The target was an IrrE N-terminal-like domain-containing protein from Bifidobacterium, possibly a single domain of it: MIDIESLAWTWARVVTLPMEVGIQGAFDRDTSTIFLADDLSDVQRSCVLAHEISHAKHRDHGCYGHGSPMERRADMDAARLLINPFEYAAAEVVCDNAIWLARELNVMPYIVHAYREWLYEHPEKANNLCRFDYF

The starting binder was a nanobody (VHH): QVQLVESGGGLVQAGGSLRLSCAASGFDFEGHLMAWYRQAPGKQRELVAAIQNGAPPNYADFVKGRFTISRGNAKNTVYLQMNSLSVEDTAVYYCATYDDDDDYVEPAYWGQGTQVTVSS

This is the structural model for those sequences.
Amino acid sequence: MIDIESLAWTWARVVTLPMEVGIQGAFDRDTSTIFLADDLSDVQRSCVLAHEISHAKHRDHGCYGHGSPMERRADMDAARLLINPFEYAAAEVVCDNAIWLARELNVMPYIVHAYREWLYEHPEKANNLCRFDYF
Amino acid sequence: QVQLVESGGGLVQAGGSLRLSCAASGFDFEGHLMAWYRQAPGKQRELVAAIQNGAPPNYADFVKGRFTISRGNAKNTVYLQMNSLSVEDTAVYYCATYDDDDDYVEPAYWGQGTQVTVSS
């Protein structure tokens, strides 16, 4: 697993603090600051941080609805940061259930869904995963 | 073709100053984050500072206010002003940037590096 905390400092300041119930993270473009809730599990924190790094890289403004193209891109970027493609391919041979894969790969389930969506959009990358090499 | 060329390294006494420069070409300089990394012998490469237009610079904790990253967009050049140097700052310093394409785990483009040597 990459050191997501160290990577984040390339793109933004990271501040951990109490946040409103239901809010796990945010990015403020004006101050280039990623805010993270102080009650996240390690897995949640890594996923939220990877998501917010995408906003920092793209200098996104924070007035978006759920499911916006920017939020979708941020989830896909987070999935690409957190999921090693060879580990994914090996785990998927064993079981292709998204909840099981999330536990095996130590990510939240929405990250597995975002990774699959990214693979669907990039079939050349999906063809490079050799699922059958390990039968 | 992306090119990053560092200069300004050399031998300096502890407590002294150096100014590093990195001339960049072959990409949209203003749209890219620029970073300085360093690698001391036997150690892993580490981020020193990063700058993106429209954002405050970021610095590693060990910098402790001694270094300043800046960019001259008209000259496609990024700078690192290094003050109050100590022997522990001895390293090869690299200029780096990321690809536009999606992979931002590690910088895609690196300069050849410039040696900084701090004598006691």

The site was mostly helical. It included the target's Leu7, Trp9, Thr10 and Trp11, a stretch from Ile53 to Lys57, and another bearing Asp77, Arg80 and Leu81. Strand and loop residues such as Ile2, Ala12, Ser32 and Arg59 completed it.

Numbering is sequential along each chain and follows no antibody scheme. All structures and binding outcomes here were predicted, and none was measured. Each candidate carried replacements in the nanobody and was compared with the best design so far, called the reference.

## Candidate 1: Leu33→Phe, Asn58→His, Tyr104→Ala

Leu33 in CDR1 lay against the target's Thr10 and Trp11, Asn58 in CDR2 against its Ala12, and Tyr104 in CDR3 against its Ile53, Lys57, Asp77 and Leu81. Replacing all three gave a far poorer predicted binder. No reliable complex emerged, so the loss could not be traced to any one contact.

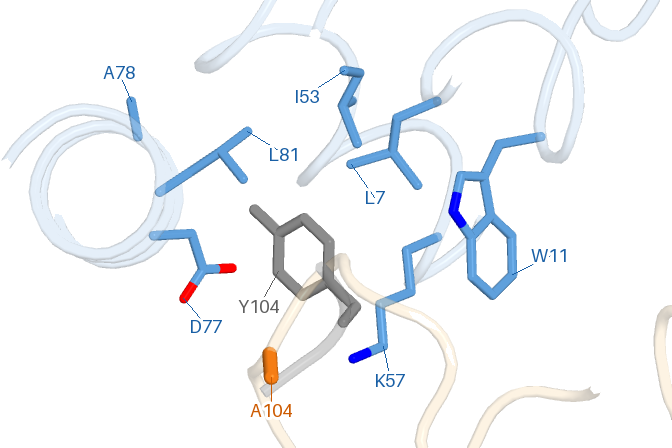
Tyr104→Ala is shown with the old side chain gray, the new one orange, and target residues including Ile53, Lys57, Asp77 and Leu81 blue. The close-ups each come from a single predicted structure, whose polar contacts are dashed; the description keeps to bonds found in a majority of the models.

## Candidate 2: Leu33→Pro, Gln52→Arg, Val105→Ile

Leu33 was replaced along with Gln52 in CDR2, which touched the target's Arg59, and Val105 in CDR3, which touched its Ile2 and Leu81. The candidate ranked far worse and could not be placed with confidence. Proline may have distorted the backbone at position 33, though its effect was not isolated.

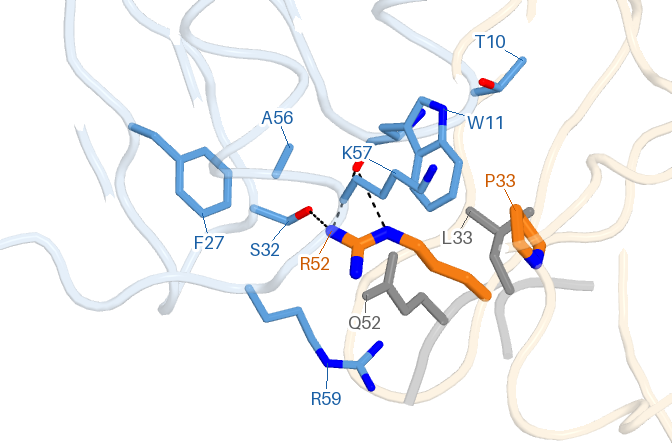
Gln52→Arg and Leu33→Pro are shown with target residues including Thr10, Trp11, Lys57 and Arg59.

## Candidate 3: Gln52→Arg

Here only the glutamine resting on the target's Arg59 was replaced. The change was predicted to be neutral. Arginine reached the target's Trp11 and hydrogen-bonded to the backbone of its Ala56 and Lys57, but also brought a positive charge close to Arg59. That repulsion, and a lost contact between binder Pro56 and target Thr31, may have offset the gains.

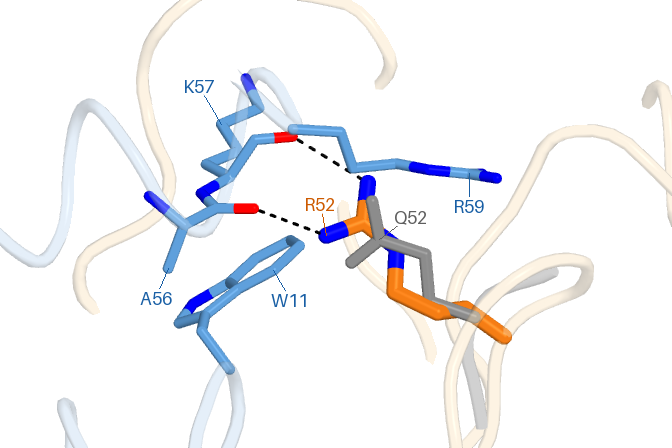
Gln52→Arg is shown with target Trp11, Ala56, Lys57 and Arg59.

## Candidate 4: Tyr104→Asp

A short acidic side chain replaced the ring that covered the target's Ile53, Lys57, Asp77 and Leu81. Predicted affinity stayed about the same. Asp104 only grazed Leu81, but the binder's Asp103 gained a salt bridge to target Arg80, and its Tyr98 reached target Leu7. These neighbours probably compensated for the missing ring.

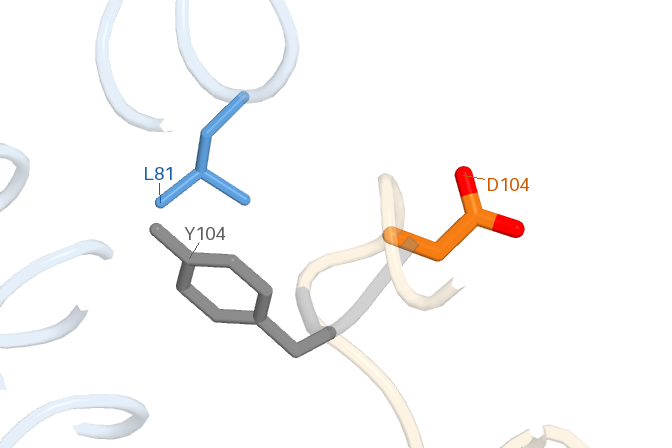
Tyr104→Asp is shown near target Leu81, with the old binder laid onto the new pose.

## Candidate 5: Gly54→Asn

Gly54 in CDR2 made a hydrogen bond from its backbone to the target's Arg59. With asparagine there, the design ranked about level with the reference. The bond survived, plausibly because it needed no particular side chain. Elsewhere, binder Leu47 left target Thr10, while binder Asp102 moved away from the like charge of target Asp77.

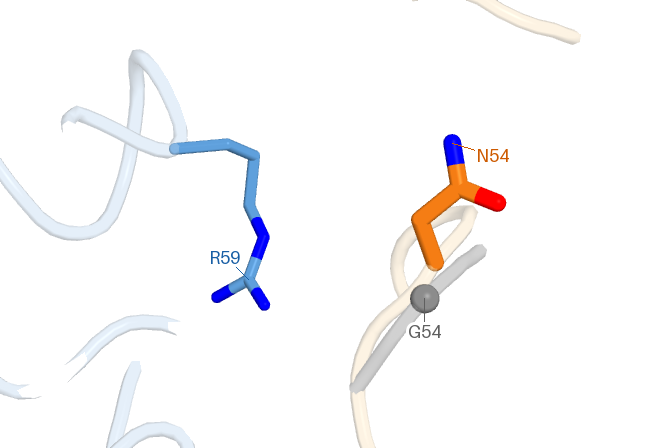
Gly54→Asn is shown beside target Arg59.

## Candidate 6: Asn58→Asp, Tyr98→Gly, Tyr104→Ala

Asn58 touched the target's Ala12, Tyr98 in CDR3 its Thr10 and Trp11, and Tyr104 the patch around its Lys57 and Leu81. Together, the replacements were predicted to be strongly deleterious, and no dependable pose was found. Removing both rings while adding a charge could have cost too much packing, but the individual effects were not separable.

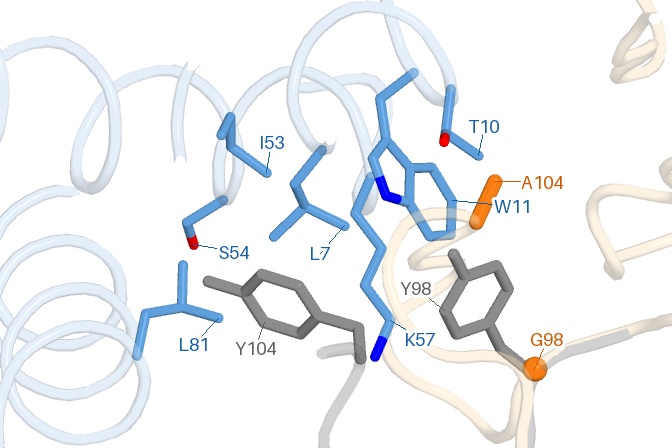
Tyr104→Ala and Tyr98→Gly are shown with target residues including Thr10, Trp11, Lys57 and Leu81, with the variant laid onto the earlier design's pose.

## Candidate 7: Gly54→Ser

Serine took the place of the glycine whose backbone bonded to the target's Arg59. Predicted binding was essentially unchanged, and the starting design remained the reference. Ser54 merely brushed Arg59, which suggested that this hydrogen bond was dispensable.

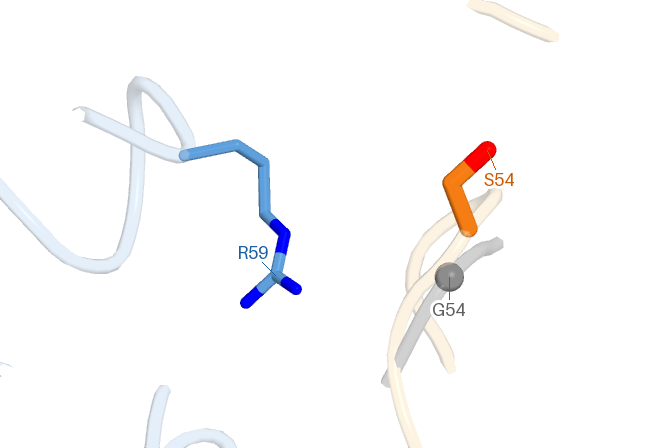
Gly54→Ser is shown beside target Arg59.

## Candidate 8: Asp103→Ile

Asp103 in CDR3 had only a glancing contact with the target's Arg80. With isoleucine, predicted affinity increased, and this candidate became the reference.

Ile103 settled against the target's Lys57, Asp77 and Leu81, taking over the first two from binder Tyr104. The binder's Asp102 gained a backbone hydrogen bond to Lys57 and drew away from Asp77, and its Tyr98 reached target Leu7. A nonpolar side chain probably suited this patch because leucine and the carbon chain of lysine both offer greasy surface, even with charges nearby.

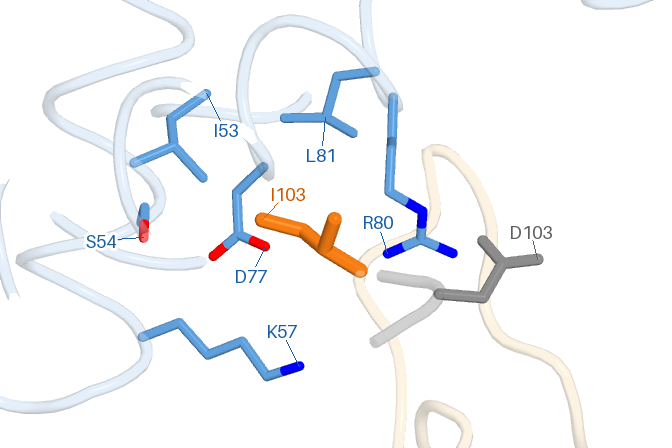
Asp103→Ile is shown with target residues including Lys57, Asp77, Arg80 and Leu81.

## Candidate 9: Leu33→Val

The leucine on the target's Thr10 and Trp11 was shortened to valine. The result was a much poorer predicted binder. Val33 still touched both residues, but binder Leu47 lost its contact with Thr10, and binder Asn58 lost the hydrogen bond it made to the Thr10 backbone in the reference. A new backbone bond from binder Asp99 to target Lys57 did not compensate. The shorter, β-branched side chain may have seated this region less well.

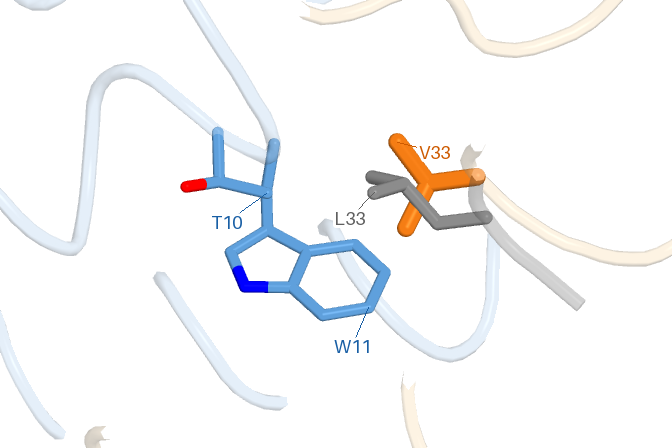
Leu33→Val is shown with target Thr10 and Trp11.

## Candidate 10: Leu33→Asn

The same leucine, on target Thr10 and Trp11, gave way to a polar residue of similar shape. Predicted affinity decreased sharply. Asn33 touched Trp11 and hydrogen-bonded to the Thr10 backbone, while binder Asn58 lost its own bond there. Taken with valine, this suggested that the position needed both leucine's reach and its hydrophobicity.

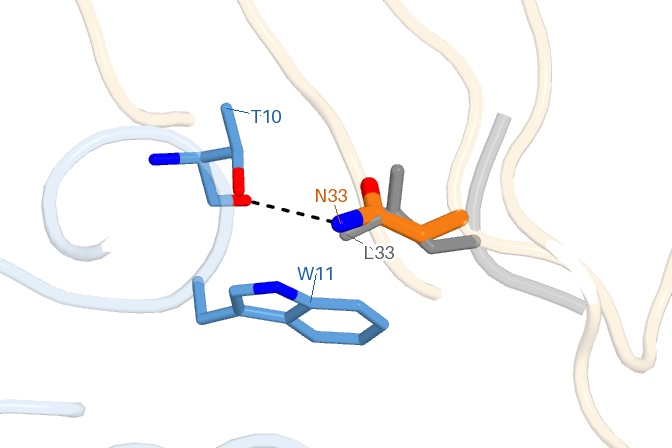
Leu33→Asn is shown with target Thr10 and Trp11.

## Candidate 11: Ala55→Trp, Asn58→Leu, Val105→Phe

Ala55 in CDR2 skimmed the target's Ser32 and Arg59, Asn58 bonded to its Thr10 backbone, and Val105 rested on its Ile2. This bulkier, more hydrophobic set ranked far worse and yielded no trustworthy complex. Leucine could not supply a side-chain hydrogen bond, and the new rings may have crowded the interface, but neither explanation was tested alone.

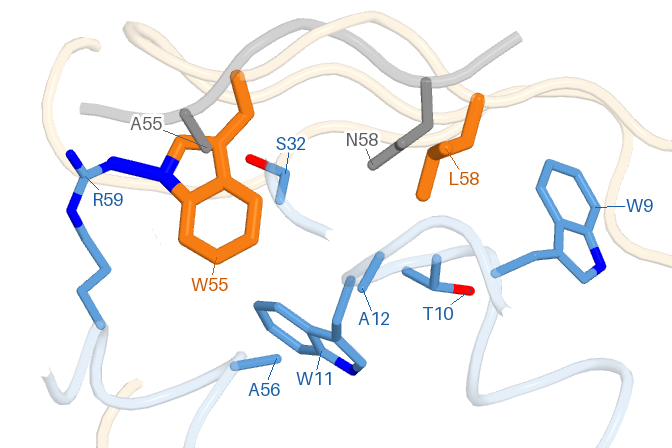
Asn58→Leu and Ala55→Trp are shown with target residues including Thr10, Ala12, Ser32 and Arg59.

## Candidate 12: Gly31→Ala

Gly31 in CDR1 had no consistent contact with the target. Alanine was predicted to be beneficial and was carried forward into the reference. It made no steady contact either, although binder Ile103 picked up target Ser54 and binder Asp102 again approached target Asp77. The contacts did not clearly explain the gain. One possibility was a steadier loop, since alanine allows fewer backbone conformations than glycine.

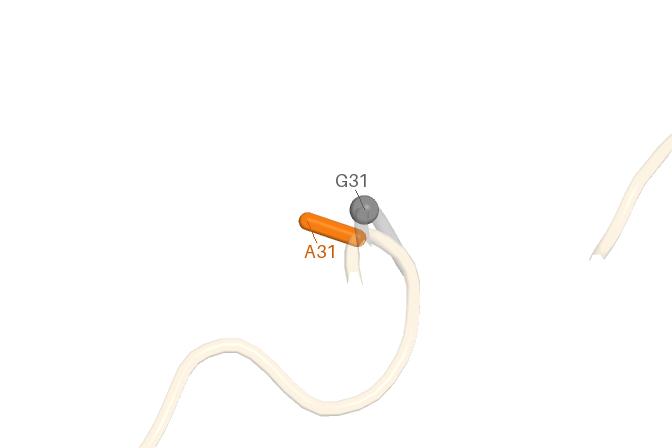
Gly31→Ala is shown with no target residue close enough to draw.

## Candidate 13: Leu33→Pro, Ile103→Asp, Val105→Ile

Leu33 met the target's Thr10 and Trp11, Ile103 its Ser54, Lys57, Asp77 and Leu81, and Val105 its Ile2 and Leu81. The combination was expected to hurt badly, and its binding mode was left uncertain. It undid the earlier gain at position 103 and disturbed the sensitive position 33, so both probably contributed.

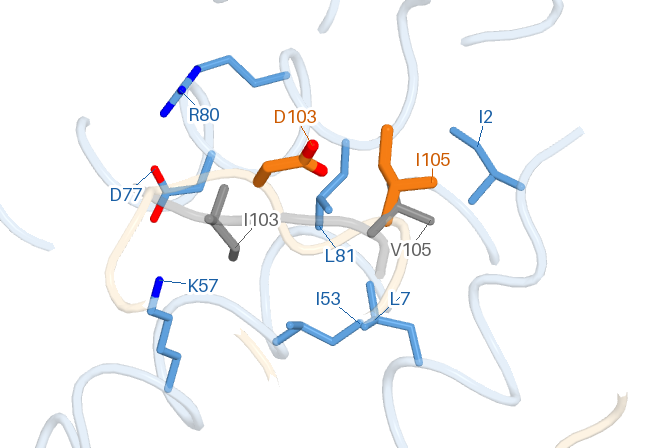
Ile103→Asp and Val105→Ile are shown with target residues including Ile2, Lys57, Asp77 and Leu81.

## Candidate 14: His32→Tyr, Gln52→Arg, Asp99→Pro

His32 in CDR1 and Asp99 in CDR3 had no lasting target contacts. Gln52 by now touched the target's Trp11 and Arg59 and bonded to its Ala56 backbone. This candidate was a better predicted binder, and all three replacements entered the reference.

Arg52 kept those contacts and added packing against target Lys57 and a hydrogen bond to its backbone, despite the nearby charge of Arg59. Binder Asn53 took over the backbone bond to Arg59 from Gly54, binder Asp100 gained one to Lys57, and Ile103 reached target Arg80. Tyr32 and Pro99 made no steady target contacts but may have shaped the loops. Arginine alone had been neutral in the starting design, so no single replacement could take the credit.

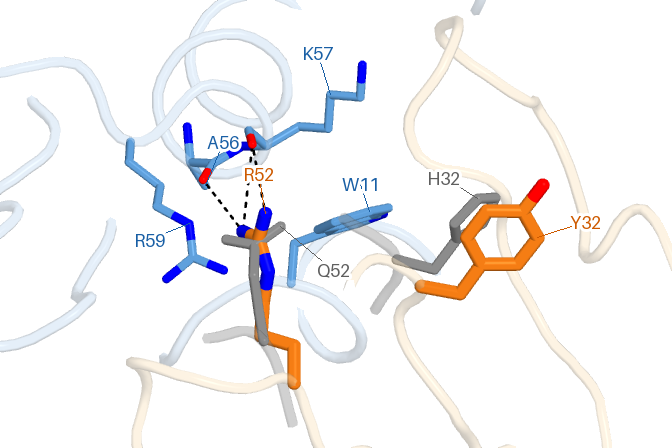
Gln52→Arg and His32→Tyr are shown with target Trp11, Ala56, Lys57 and Arg59.

## Candidate 15: Pro56→Ser

Pro56 in CDR2 leaned on the target's Ser32. Serine brought a large decrease in predicted affinity. It held no stable contact with the target, and losing the proline ring may also have loosened CDR2.

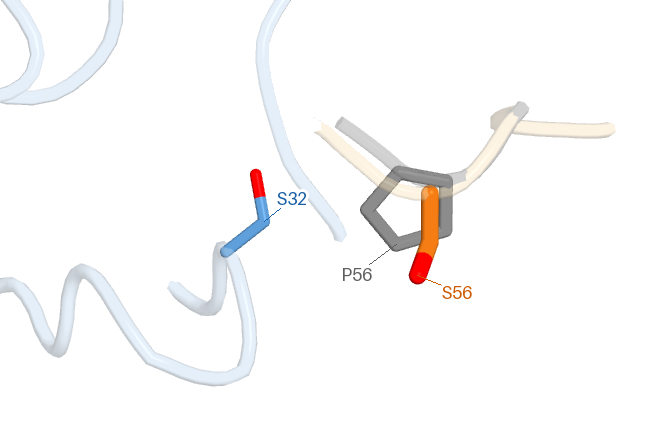
Pro56→Ser is shown with target Ser32.

## Candidate 16: Asn58→Glu

Asn58 hydrogen-bonded to the backbone of target Thr10 and touched target Ala12. With glutamate, the design ranked far worse and had no convincing docked arrangement. Glutamate is longer and, when charged, cannot donate a side-chain hydrogen bond, so it was probably a poor partner for that stretch of backbone.

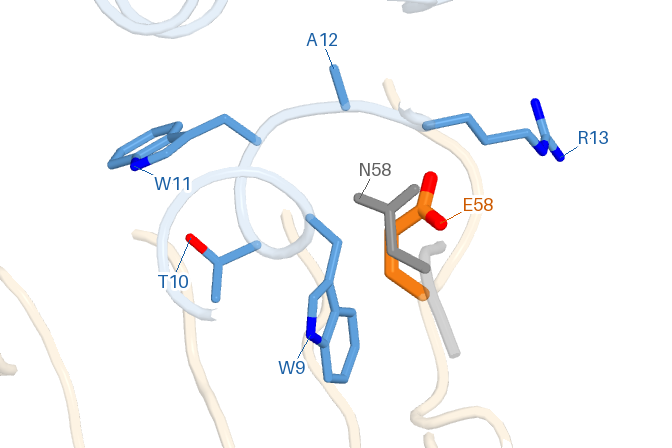
Asn58→Glu is shown with target residues Trp9 through Arg13.

## Candidate 17: Tyr98→Trp

Tyr98 nestled against the target's Leu7, Thr10 and Trp11. Enlarging the ring was predicted to be highly deleterious. Trp98 touched the same residues, so the contacts did not explain the loss, although a poorer fit was possible.

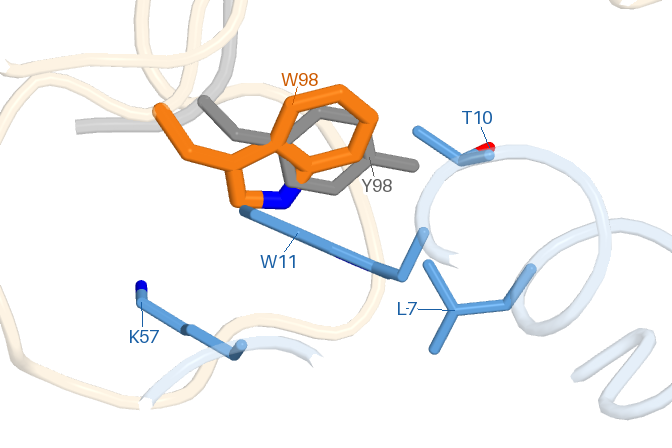
Tyr98→Trp is shown with target Leu7, Thr10, Trp11 and Lys57.

## Candidate 18: Asp102→Ser

Asp102 in CDR3 formed a salt bridge with the target's Arg80 and used its own backbone to bond to target Lys57. Predicted affinity fell steeply with serine. The backbone bond remained while the salt bridge disappeared, making the lost charge pair the likely cause.

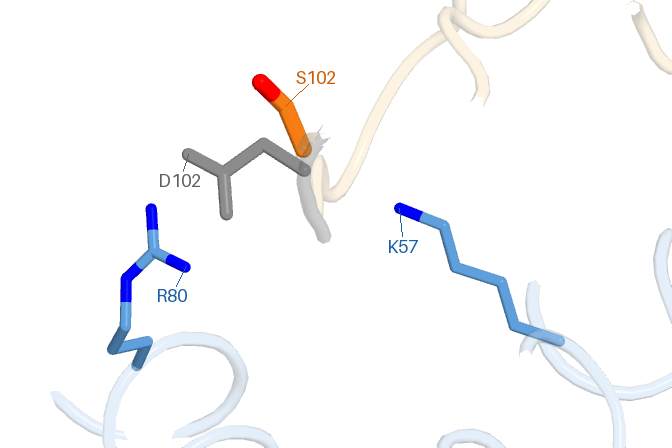
Asp102→Ser is shown with target Lys57 and Arg80.

## The best design and what the predictions favored

Candidate 14 was the best overall. It carried Gly31→Ala, His32→Tyr, Gln52→Arg, Asp99→Pro and Asp103→Ile, ranked far better than the start, and had a confidently predicted interface.

Its sequence was: QVQLVESGGGLVQAGGSLRLSCAASGFDFEAYLMAWYRQAPGKQRELVAAIRNGAPPNYADFVKGRFTISRGNAKNTVYLQMNSLSVEDTAVYYCATYPDDDIYVEPAYWGQGTQVTVSS

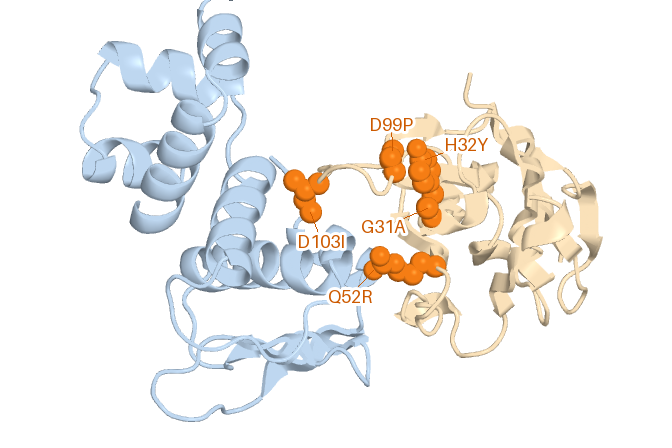
The whole final complex is shown with the target pale blue, the binder pale orange, and side chains that differ from the start as orange spheres.

Around the target's Thr10 and Trp11, the predictions favored a close fit from the binder: leucine at 33, tyrosine at 98, and asparagine at 58 to bond to the target backbone. Across the target's Lys57, Arg80 and Leu81, they favored a hydrophobic isoleucine at binder position 103 beside an acidic aspartate at 102. In CDR2, proline was preferred at 56, and Arg52 reached the target backbone, though it accompanied a predicted gain only with Tyr32 and Pro99. Alanine was favored over glycine at 31 without a steady target contact.

Binder positions 54 and 104 tolerated the single replacements tried in the starting design. The predictions argued against a shorter or polar residue at 33, serine at 56, glutamate at 58, a larger ring at 98, and loss of the negative charge at 102.